The target is a competence protein from Cupriavidus.

Target sequence: MSSLPRRPDPFVDHLLELMAPLAARIGPIAAKRMFGGHGLFYDGLMFGLISDGRCYLKADAVTLPRFEAQGCEPFRYRSSGKEVALRHYLSLPAQCLESPGEMEPWARAAVEATLRLANAVPAKRRPAAKNAAKNAAKKAATTAVARRRNANT

Starting minibinder: SLVEDLEEMAEVLETLIKYAETYEEMLEAAEGLYEWSQESEEEENKEIYEILGFLLEWLIQGIKFKVPIDEVKKLMRDIVEIIKDAIEEEQ

A model of the two together, with the target as the first chain:
Amino acid sequence: MSSLPRRPDPFVDHLLELMAPLAARIGPIAAKRMFGGHGLFYDGLMFGLISDGRCYLKADAVTLPRFEAQGCEPFRYRSSGKEVALRHYLSLPAQCLESPGEMEPWARAAVEATLRLANAVPAKRRPAAKNAAKNAAKKAATTAVARRRNANT
Amino acid sequence: SLVEDLEEMAEVLETLIKYAETYEEMLEAAEGLYEWSQESEEEENKEIYEILGFLLEWLIQGIKFKVPIDEVKKLMRDIVEIIKDAIEEEQ
Repeated sequence: MSSLPRRPDPFVDHLLELMAPLAARIGPIAAKRMFGGHGLFYDGLMFGLISDGRCYLKADAVTLPRFEAQGCEPFRYRSSGKEVALRHYLSLPAQCLESPGEMEPWARAAVEATLRLANAVPAKRRPAAKNAAKNAAKKAATTAVARRRNANT
Repeated sequence: SLVEDLEEMAEVLETLIKYAETYEEMLEAAEGLYEWSQESEEEENKEIYEILGFLLEWLIQGIKFKVPIDEVKKLMRDIVEIIKDAIEEEQ
């Protein structure tokens, strides 16, 4: 069962069904349609994505070796004939599609990796987001101009 | 307005593409852009900000995981093009 605000997609619906026992234990998991694919979210944090009929789960330093041992491949974001490998989004091991029991350890690993990454950045006083973004870009530009003058470039 | 916000977000990214040389220089701006994309409350604008949030989360993760800087900047260029397409659709 899905209440997601998107066009139905049988593969996405199947993945959410496979993750339902995990979601019952930890809280709602959502899929959101983006760029012809979907992002997978837990508690507002992206822990996976779906692109071209394939699911990719977030991994961190703790979990990445498990995905690599299964021969999982990184997600490749493509635009204008180029692509970026998102090395910490790994393809879903094939057995995960067979049952919720096979899916659960991998989906849980992705959610846990996502939570570890979120907790590793200390909660700091968050500036007004718009101003913070603009000020950071201006600072980078100012620093670069100084670097180029020092390097005669 | 939506168009003004999108123009300013693109300008931030273009400045980072041109000038930023370290992960630290990019991360604060990218996090600010992400939070900015999450603060929109207008329902008709929600789809474009969700798209940007997704891509900015991808960008932030690339920065944190130390993906090569040239690849991070390519994603920034892709995001800029998506923003420009959205501006054109609004006009």

All structures and outcomes here come from a structural model, so they are plausible predictions that no experiment has checked.

Step 1 makes the binder substitutions F54Y and F65Q, and the variant is predicted to bind more weakly than the starting design. It has no reliable placement on the target. In the parent, helix 3 sets F54 among target M34, M46 and L49, and F65 against target H88. A hydroxyl may be costly in the greasy pocket around F54, though either substitution could be responsible.

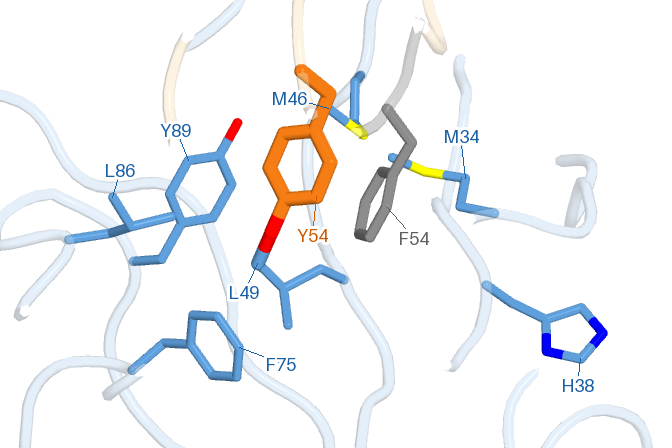
F54Y among target M34, M46 and L49, with the old side chain in gray, the new one in orange and target residues in blue. These views use one predicted model apiece and draw its polar contacts as dashes; some don't hold up in repeat predictions, and the text doesn't count them.

Step 2 combines Y19V, Q61W and D78Q and comes out behind in the prediction. The model cannot dock it with confidence. Y19, on helix 1, lies across target A141, A144 and R148, a span valine probably cannot cover. The step also adds bulk at Q61, which only grazes target K58, and replaces D78, which hydrogen-bonds to target S79.

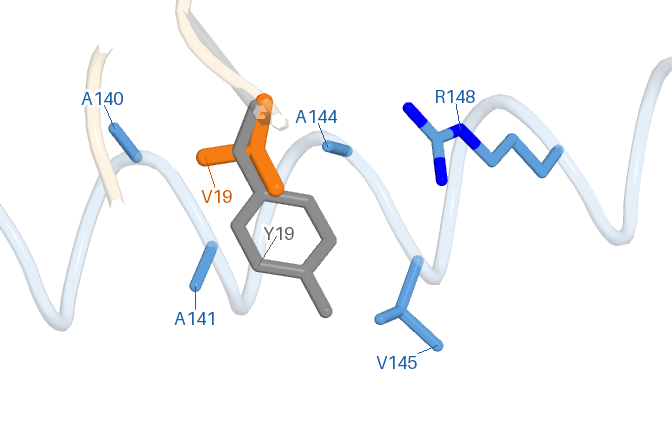
Y19V, laid onto the parent's pose, near target A141, A144 and R148.

Step 3 introduces E39Y and E42R on helix 2, and the pair is predicted to be advantageous. E39 only brushes target R126 and A129, whereas Y39 rests against target V121, P122, R125 and R126. An aromatic ring plausibly suits this surface of nonpolar groups and arginine stems. R42 gains a faint contact with target L45. The pose also shifts: binder E47 replaces E50 as the salt-bridge partner of target K32, and binder E35 lets go of target R126. This variant becomes the parent.

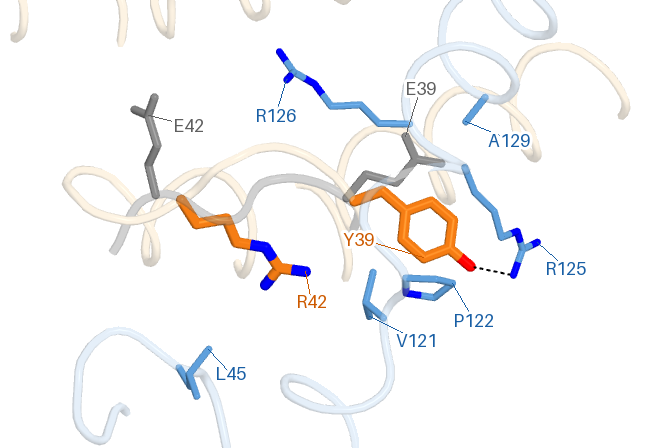
E39Y and E42R, with the old binder laid onto the new pose, beside target L45, V121, P122, R125 and R126.

With G32A, E43A and W58V, step 4 is predicted to bind more tightly. On helix 2, the added methyl of A32 meets target A132 and A133, likely filling a gap while steadying the helix. A43 makes only glancing contact with target R126. On helix 3, V58 gives up the tryptophan's contacts with target F35 and F75, but keeps the backbone hydrogen bond to target Y77 and touches L86. The large ring is apparently dispensable. All three substitutions carry forward, with their separate contributions unknown.

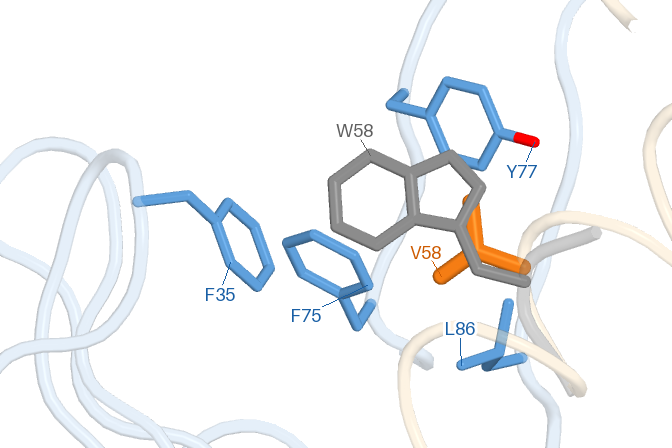
W58V beside target F35, F75, Y77 and L86.

Step 5, L16K with E28T, is predicted to be damaging. K16 reaches target A140, but its helix 1 neighbors V12 and T15 lose contacts with target A133, K134 and A137. A charge may sit poorly against this alanine-rich helix. On helix 2, T28 also forfeits the glutamate's contact with target A136 and its salt bridge to K139.

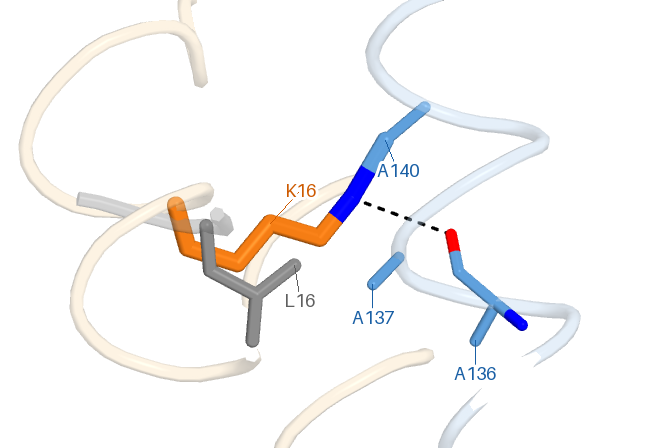
L16K facing target A136, A137 and A140.

Step 6 brings E35Y, K46E and F54M and falls far behind in the prediction. No dependable pose emerges. In the parent, F54 nestles among target M34, M46, L49, L86 and Y89, and flexible methionine may fill that pocket less well than a flat ring. The charge reversal at loop residue K46, next to target G44, could also matter, as could the added bulk at E35, near target A129.

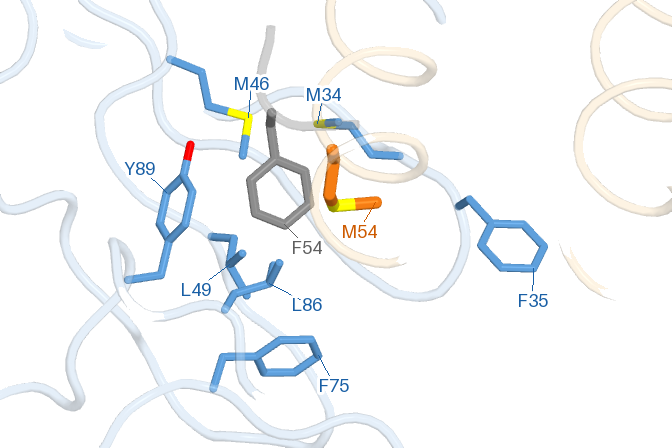
F54M amid target M34, M46, L49, L86 and Y89.

In step 7, E25D and I51F are predicted to be tolerated. The shorter D25, on helix 2, still touches target A140 but loses the salt bridge to R147. On helix 3, F51 keeps target M34 and trades F41 for F35, one aromatic neighbor for another. With no net gain, the parent stays.

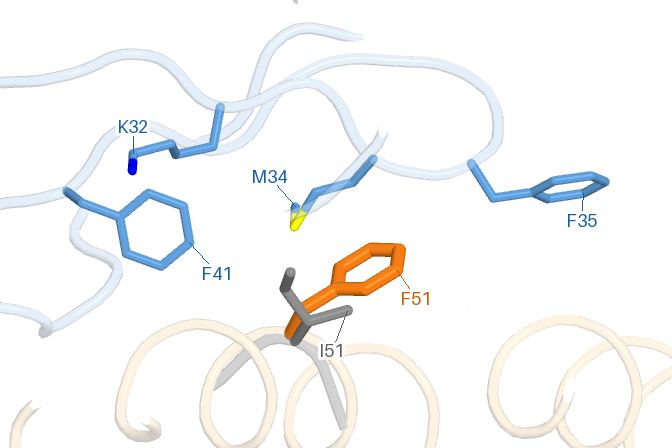
I51F near target M34, F35 and F41.

Step 8 pairs E21D with Q61V and is predicted to bind more weakly. Loop residue D21 keeps the salt bridge to target R147 and adds one to R148, while V61 touches target V84 and L86 just as glutamine does. These contacts do not explain the decline. Elsewhere, binder Y39 loses contact with target A129 and binder E50 with target M46, which may contribute.

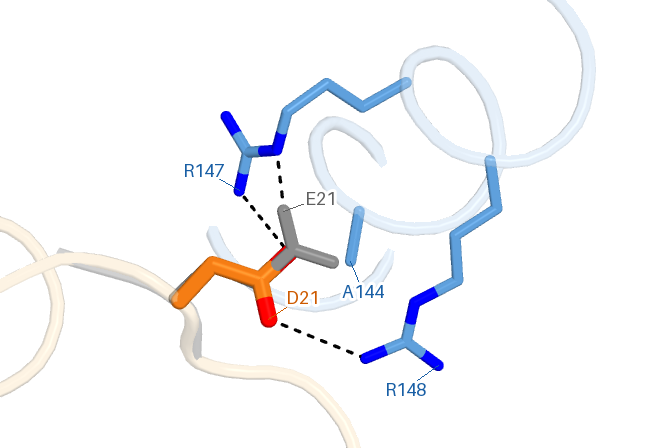
E21D beside target R147 and R148.

Step 9 makes the single substitution E41Q, which comes out ahead in the prediction. The glutamate on helix 2 only skims target L45, whereas the glutamine settles against it, and binder Y49 gains a hydrogen bond to target R126. The two side chains are nearly the same size, so removing a charge beside a leucine is the likely benefit. The new parent carries Q41.

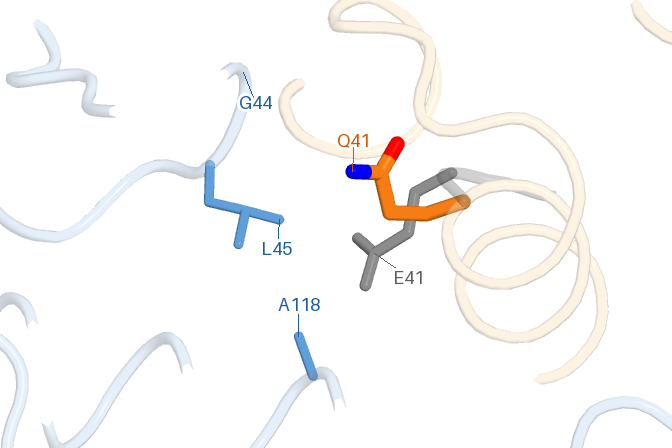
E41Q next to target G44 and L45.

Step 10 applies Y39Q, Q41M and D85W, with essentially no change in predicted binding. Q39 loses target P122 and A129 but stays against V121, R125 and R126, and hydrogen-bonds to the R126 backbone, which may make up for the missing ring. M41, also uncharged, keeps the contact with target L45. W85, on helix 4, hardly reaches target S2. The parent is retained.

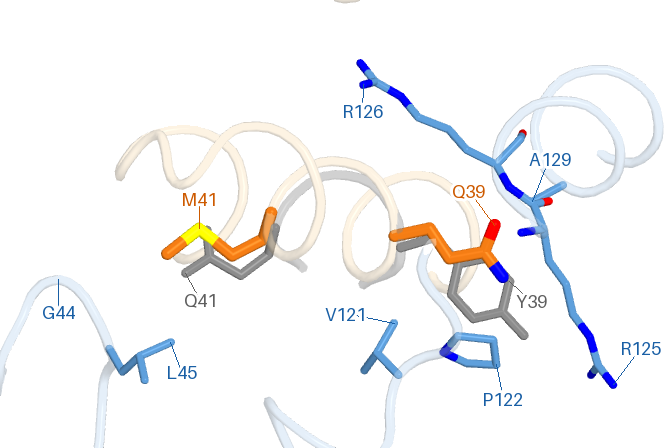
Y39Q and Q41M with target L45, V121, P122, R125, R126 and A129.

For step 11, the substitutions are E35V and P68L, and the prediction is weaker binding. Both look harmless locally: V35 sits more firmly on target A129, and loop residue L68 adds a backbone hydrogen bond to target S80. However, binder Q41 loses target L45 and binder R42 loses target V121. Valine is a poor helix former and may disturb this part of helix 2, though that is not tested alone.

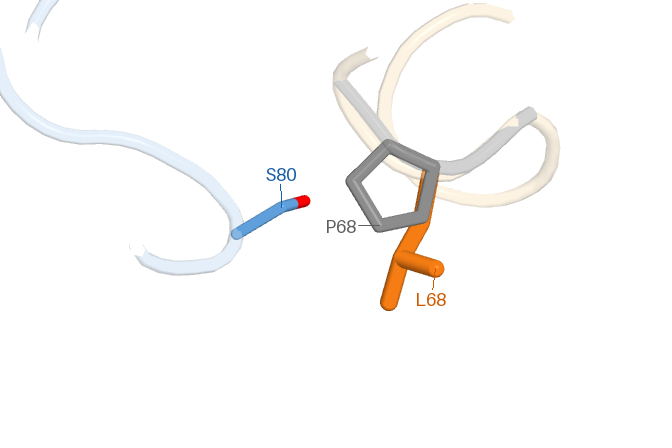
P68L beside target S80.

Step 12, A29G alone, is predicted to be tolerated. Removing this helix 2 methyl loosens the contact with target A136, and binder E25 slips off target A140. Those contacts seem to contribute little, but nothing is gained, and the parent keeps A29.

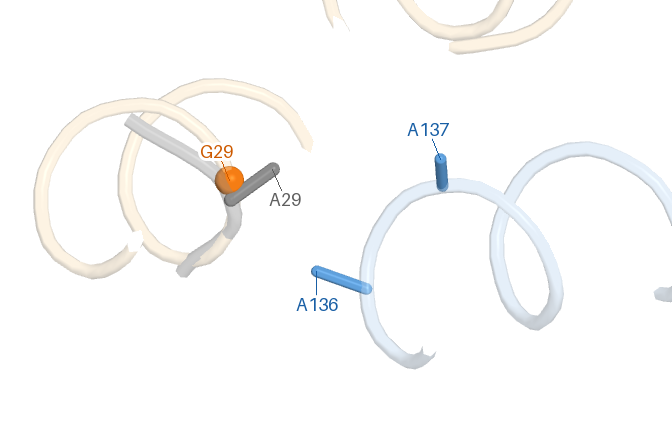
A29G opposite target A136 and A137.

Step 13 joins D5L, S40Q and I48Q and is predicted to be damaging. Binder D5 forms a salt bridge with target R126 and binder S40 hydrogen-bonds to the same arginine. L5 merely grazes target K130, while Q40 and Q48 make no lasting contact. Binder E44 loses its own salt bridge to R126 as well, so stripping that arginine of polar partners is a likely cause.

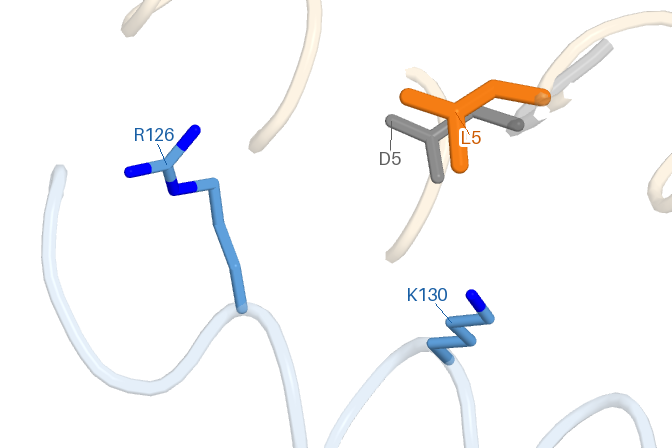
D5L near target R126 and K130.

With E35F, Q41M and F65L, step 14 comes out level in the prediction. F35, like the glutamate it replaces, scarcely meets target A129, and M41 lies against target G44 and L45. L65 keeps the contact with target V84 and forms a backbone hydrogen bond to target K82, suggesting that position 65 does not need a ring. The parent is unchanged.

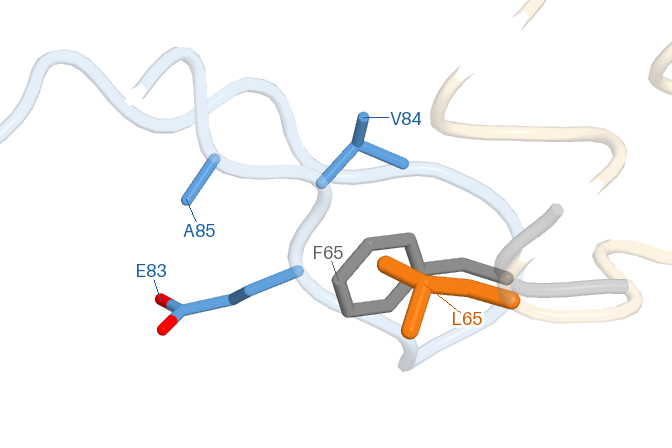
F65L alongside target E83, V84 and A85.

Step 15 makes Y34F, K66G and P68F, and the variant is predicted to bind more tightly. F34, like the tyrosine, has no stable target contact, and G66 remains only lightly in touch with target K82. F68 rests on target S80 and adds a backbone hydrogen bond to it, while binder G62 gains one to target Y77. Binder D5 and E21 pick up salt bridges to target K130 and R148. Glycine and the removal of proline may let the loop settle better, but L68 makes the same S80 bond in step 11, so that bond alone does not ensure a gain. All three substitutions pass into the parent.

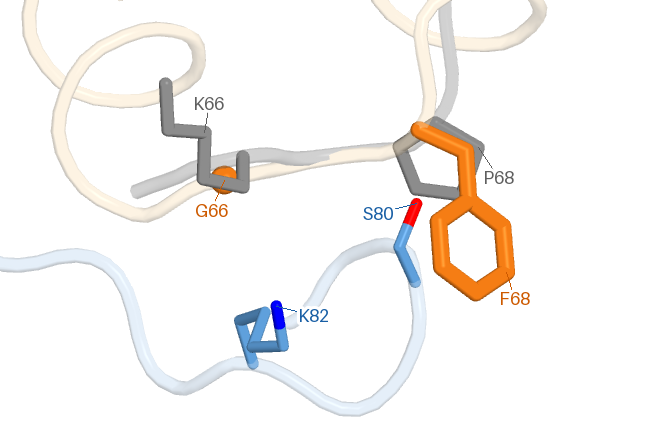
P68F and K66G beside target S80 and K82.

Step 16 is the lone substitution E50R, and it is predicted to be severely damaging. On helix 3, E50 fits against target F41, L45 and M46 and hydrogen-bonds to the M46 backbone. R50 loses F41 and M46, staying on L45 and bonding to the target G44 backbone instead. Arginine is longer and cannot accept a hydrogen bond from a backbone amide as a carboxylate can, which probably explains the poor fit.

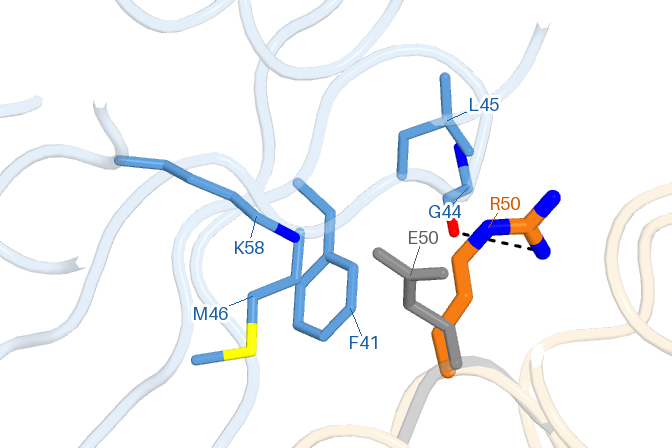
E50R among target F41, G44, L45, M46 and K58.

Step 17 tries A29I, F68Q and E71M and comes out behind in the prediction. I29 presses against target A136 and A137, but binder L16 loses A137 and binder E25 loses target A140. Since glycine is tolerated here, the larger isoleucine may be wedging the helices apart. Q68 preserves the contacts with target S80, and M71 stays peripheral on helix 4, though neither can be ruled out.

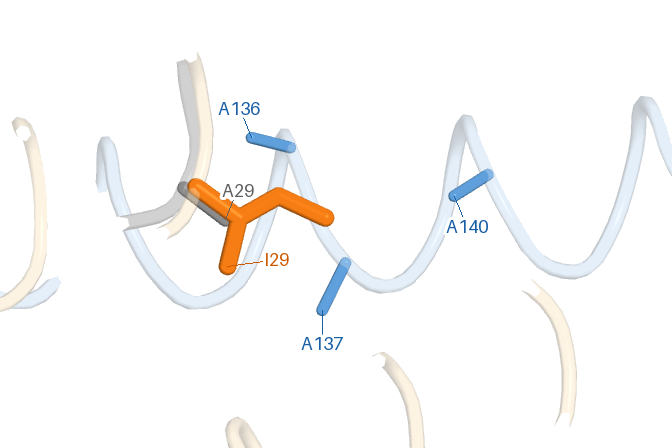
A29I against target A136, A137 and A140.

Step 18 combines A20E, E44F and E57K and is predicted to bind far more weakly. The model finds no trustworthy arrangement for the complex. In the parent, E44 forms a salt bridge with target R126, E57 hydrogen-bonds to target H88, and loop residue A20 lies close to target A140. Losing either acidic contact, or putting a charge beside that alanine, could be to blame.

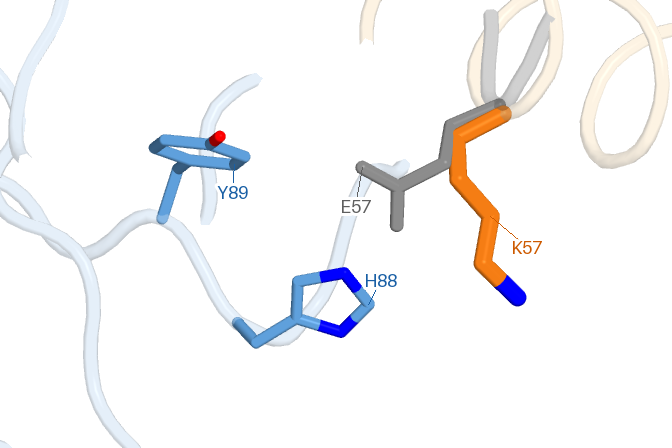
E57K, laid onto the parent's pose, near target H88 and Y89.

The best design overall is the parent from step 15, which carries G32A, Y34F, E39Y, E41Q, E42R, E43A, W58V, K66G and P68F. It has a confidently modelled interface and is predicted to bind far more tightly than the starting design.

Final sequence: SLVEDLEEMAEVLETLIKYAETYEEMLEAAEALFEWSQYSQRAENKEIYEILGFLLEVLIQGIKFGVFIDEVKKLMRDIVEIIKDAIEEEQ

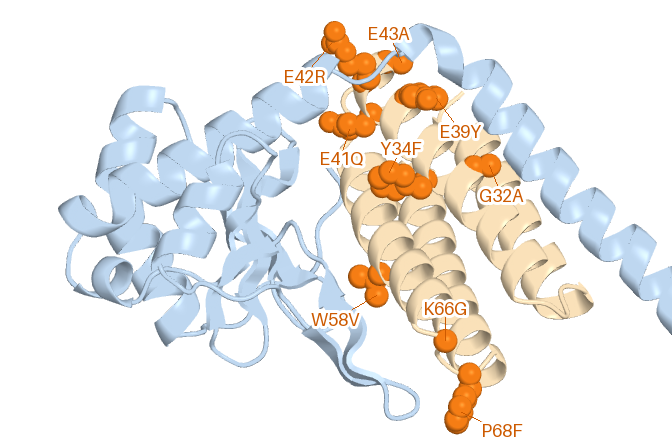
The whole final complex, with the target in pale blue, the binder in pale orange and side chains that differ from the start as orange spheres.

The predictions favor a binder that grips two surfaces of this target. Along the alanine-rich helix, they favor nonpolar contacts from binder V12, L16, Y19 and W36, with small residues at binder positions 29 and 32. Around these, binder D5, E8, E21, E28 and E44 pair with the target's lysines and arginines, and target R126 especially seems to want polar partners. Binder position 39 takes tyrosine, or possibly glutamine, against target V121, R125 and R126, and position 41 does best uncharged beside target L45.

On the target's sheet, the predictions favor binder F54 in the hydrophobic pocket, E50 at the target M46 backbone and E57 at target H88. Valine suffices at binder position 58, and the loop carrying G66 and F68 lies against target S80. The clearest thing to avoid is arginine at binder position 50. Replacing F54 or Y19, placing charge or bulk against the target's alanines, and removing the partners of target R126 also look unfavorable, although that evidence comes only from steps with several substitutions.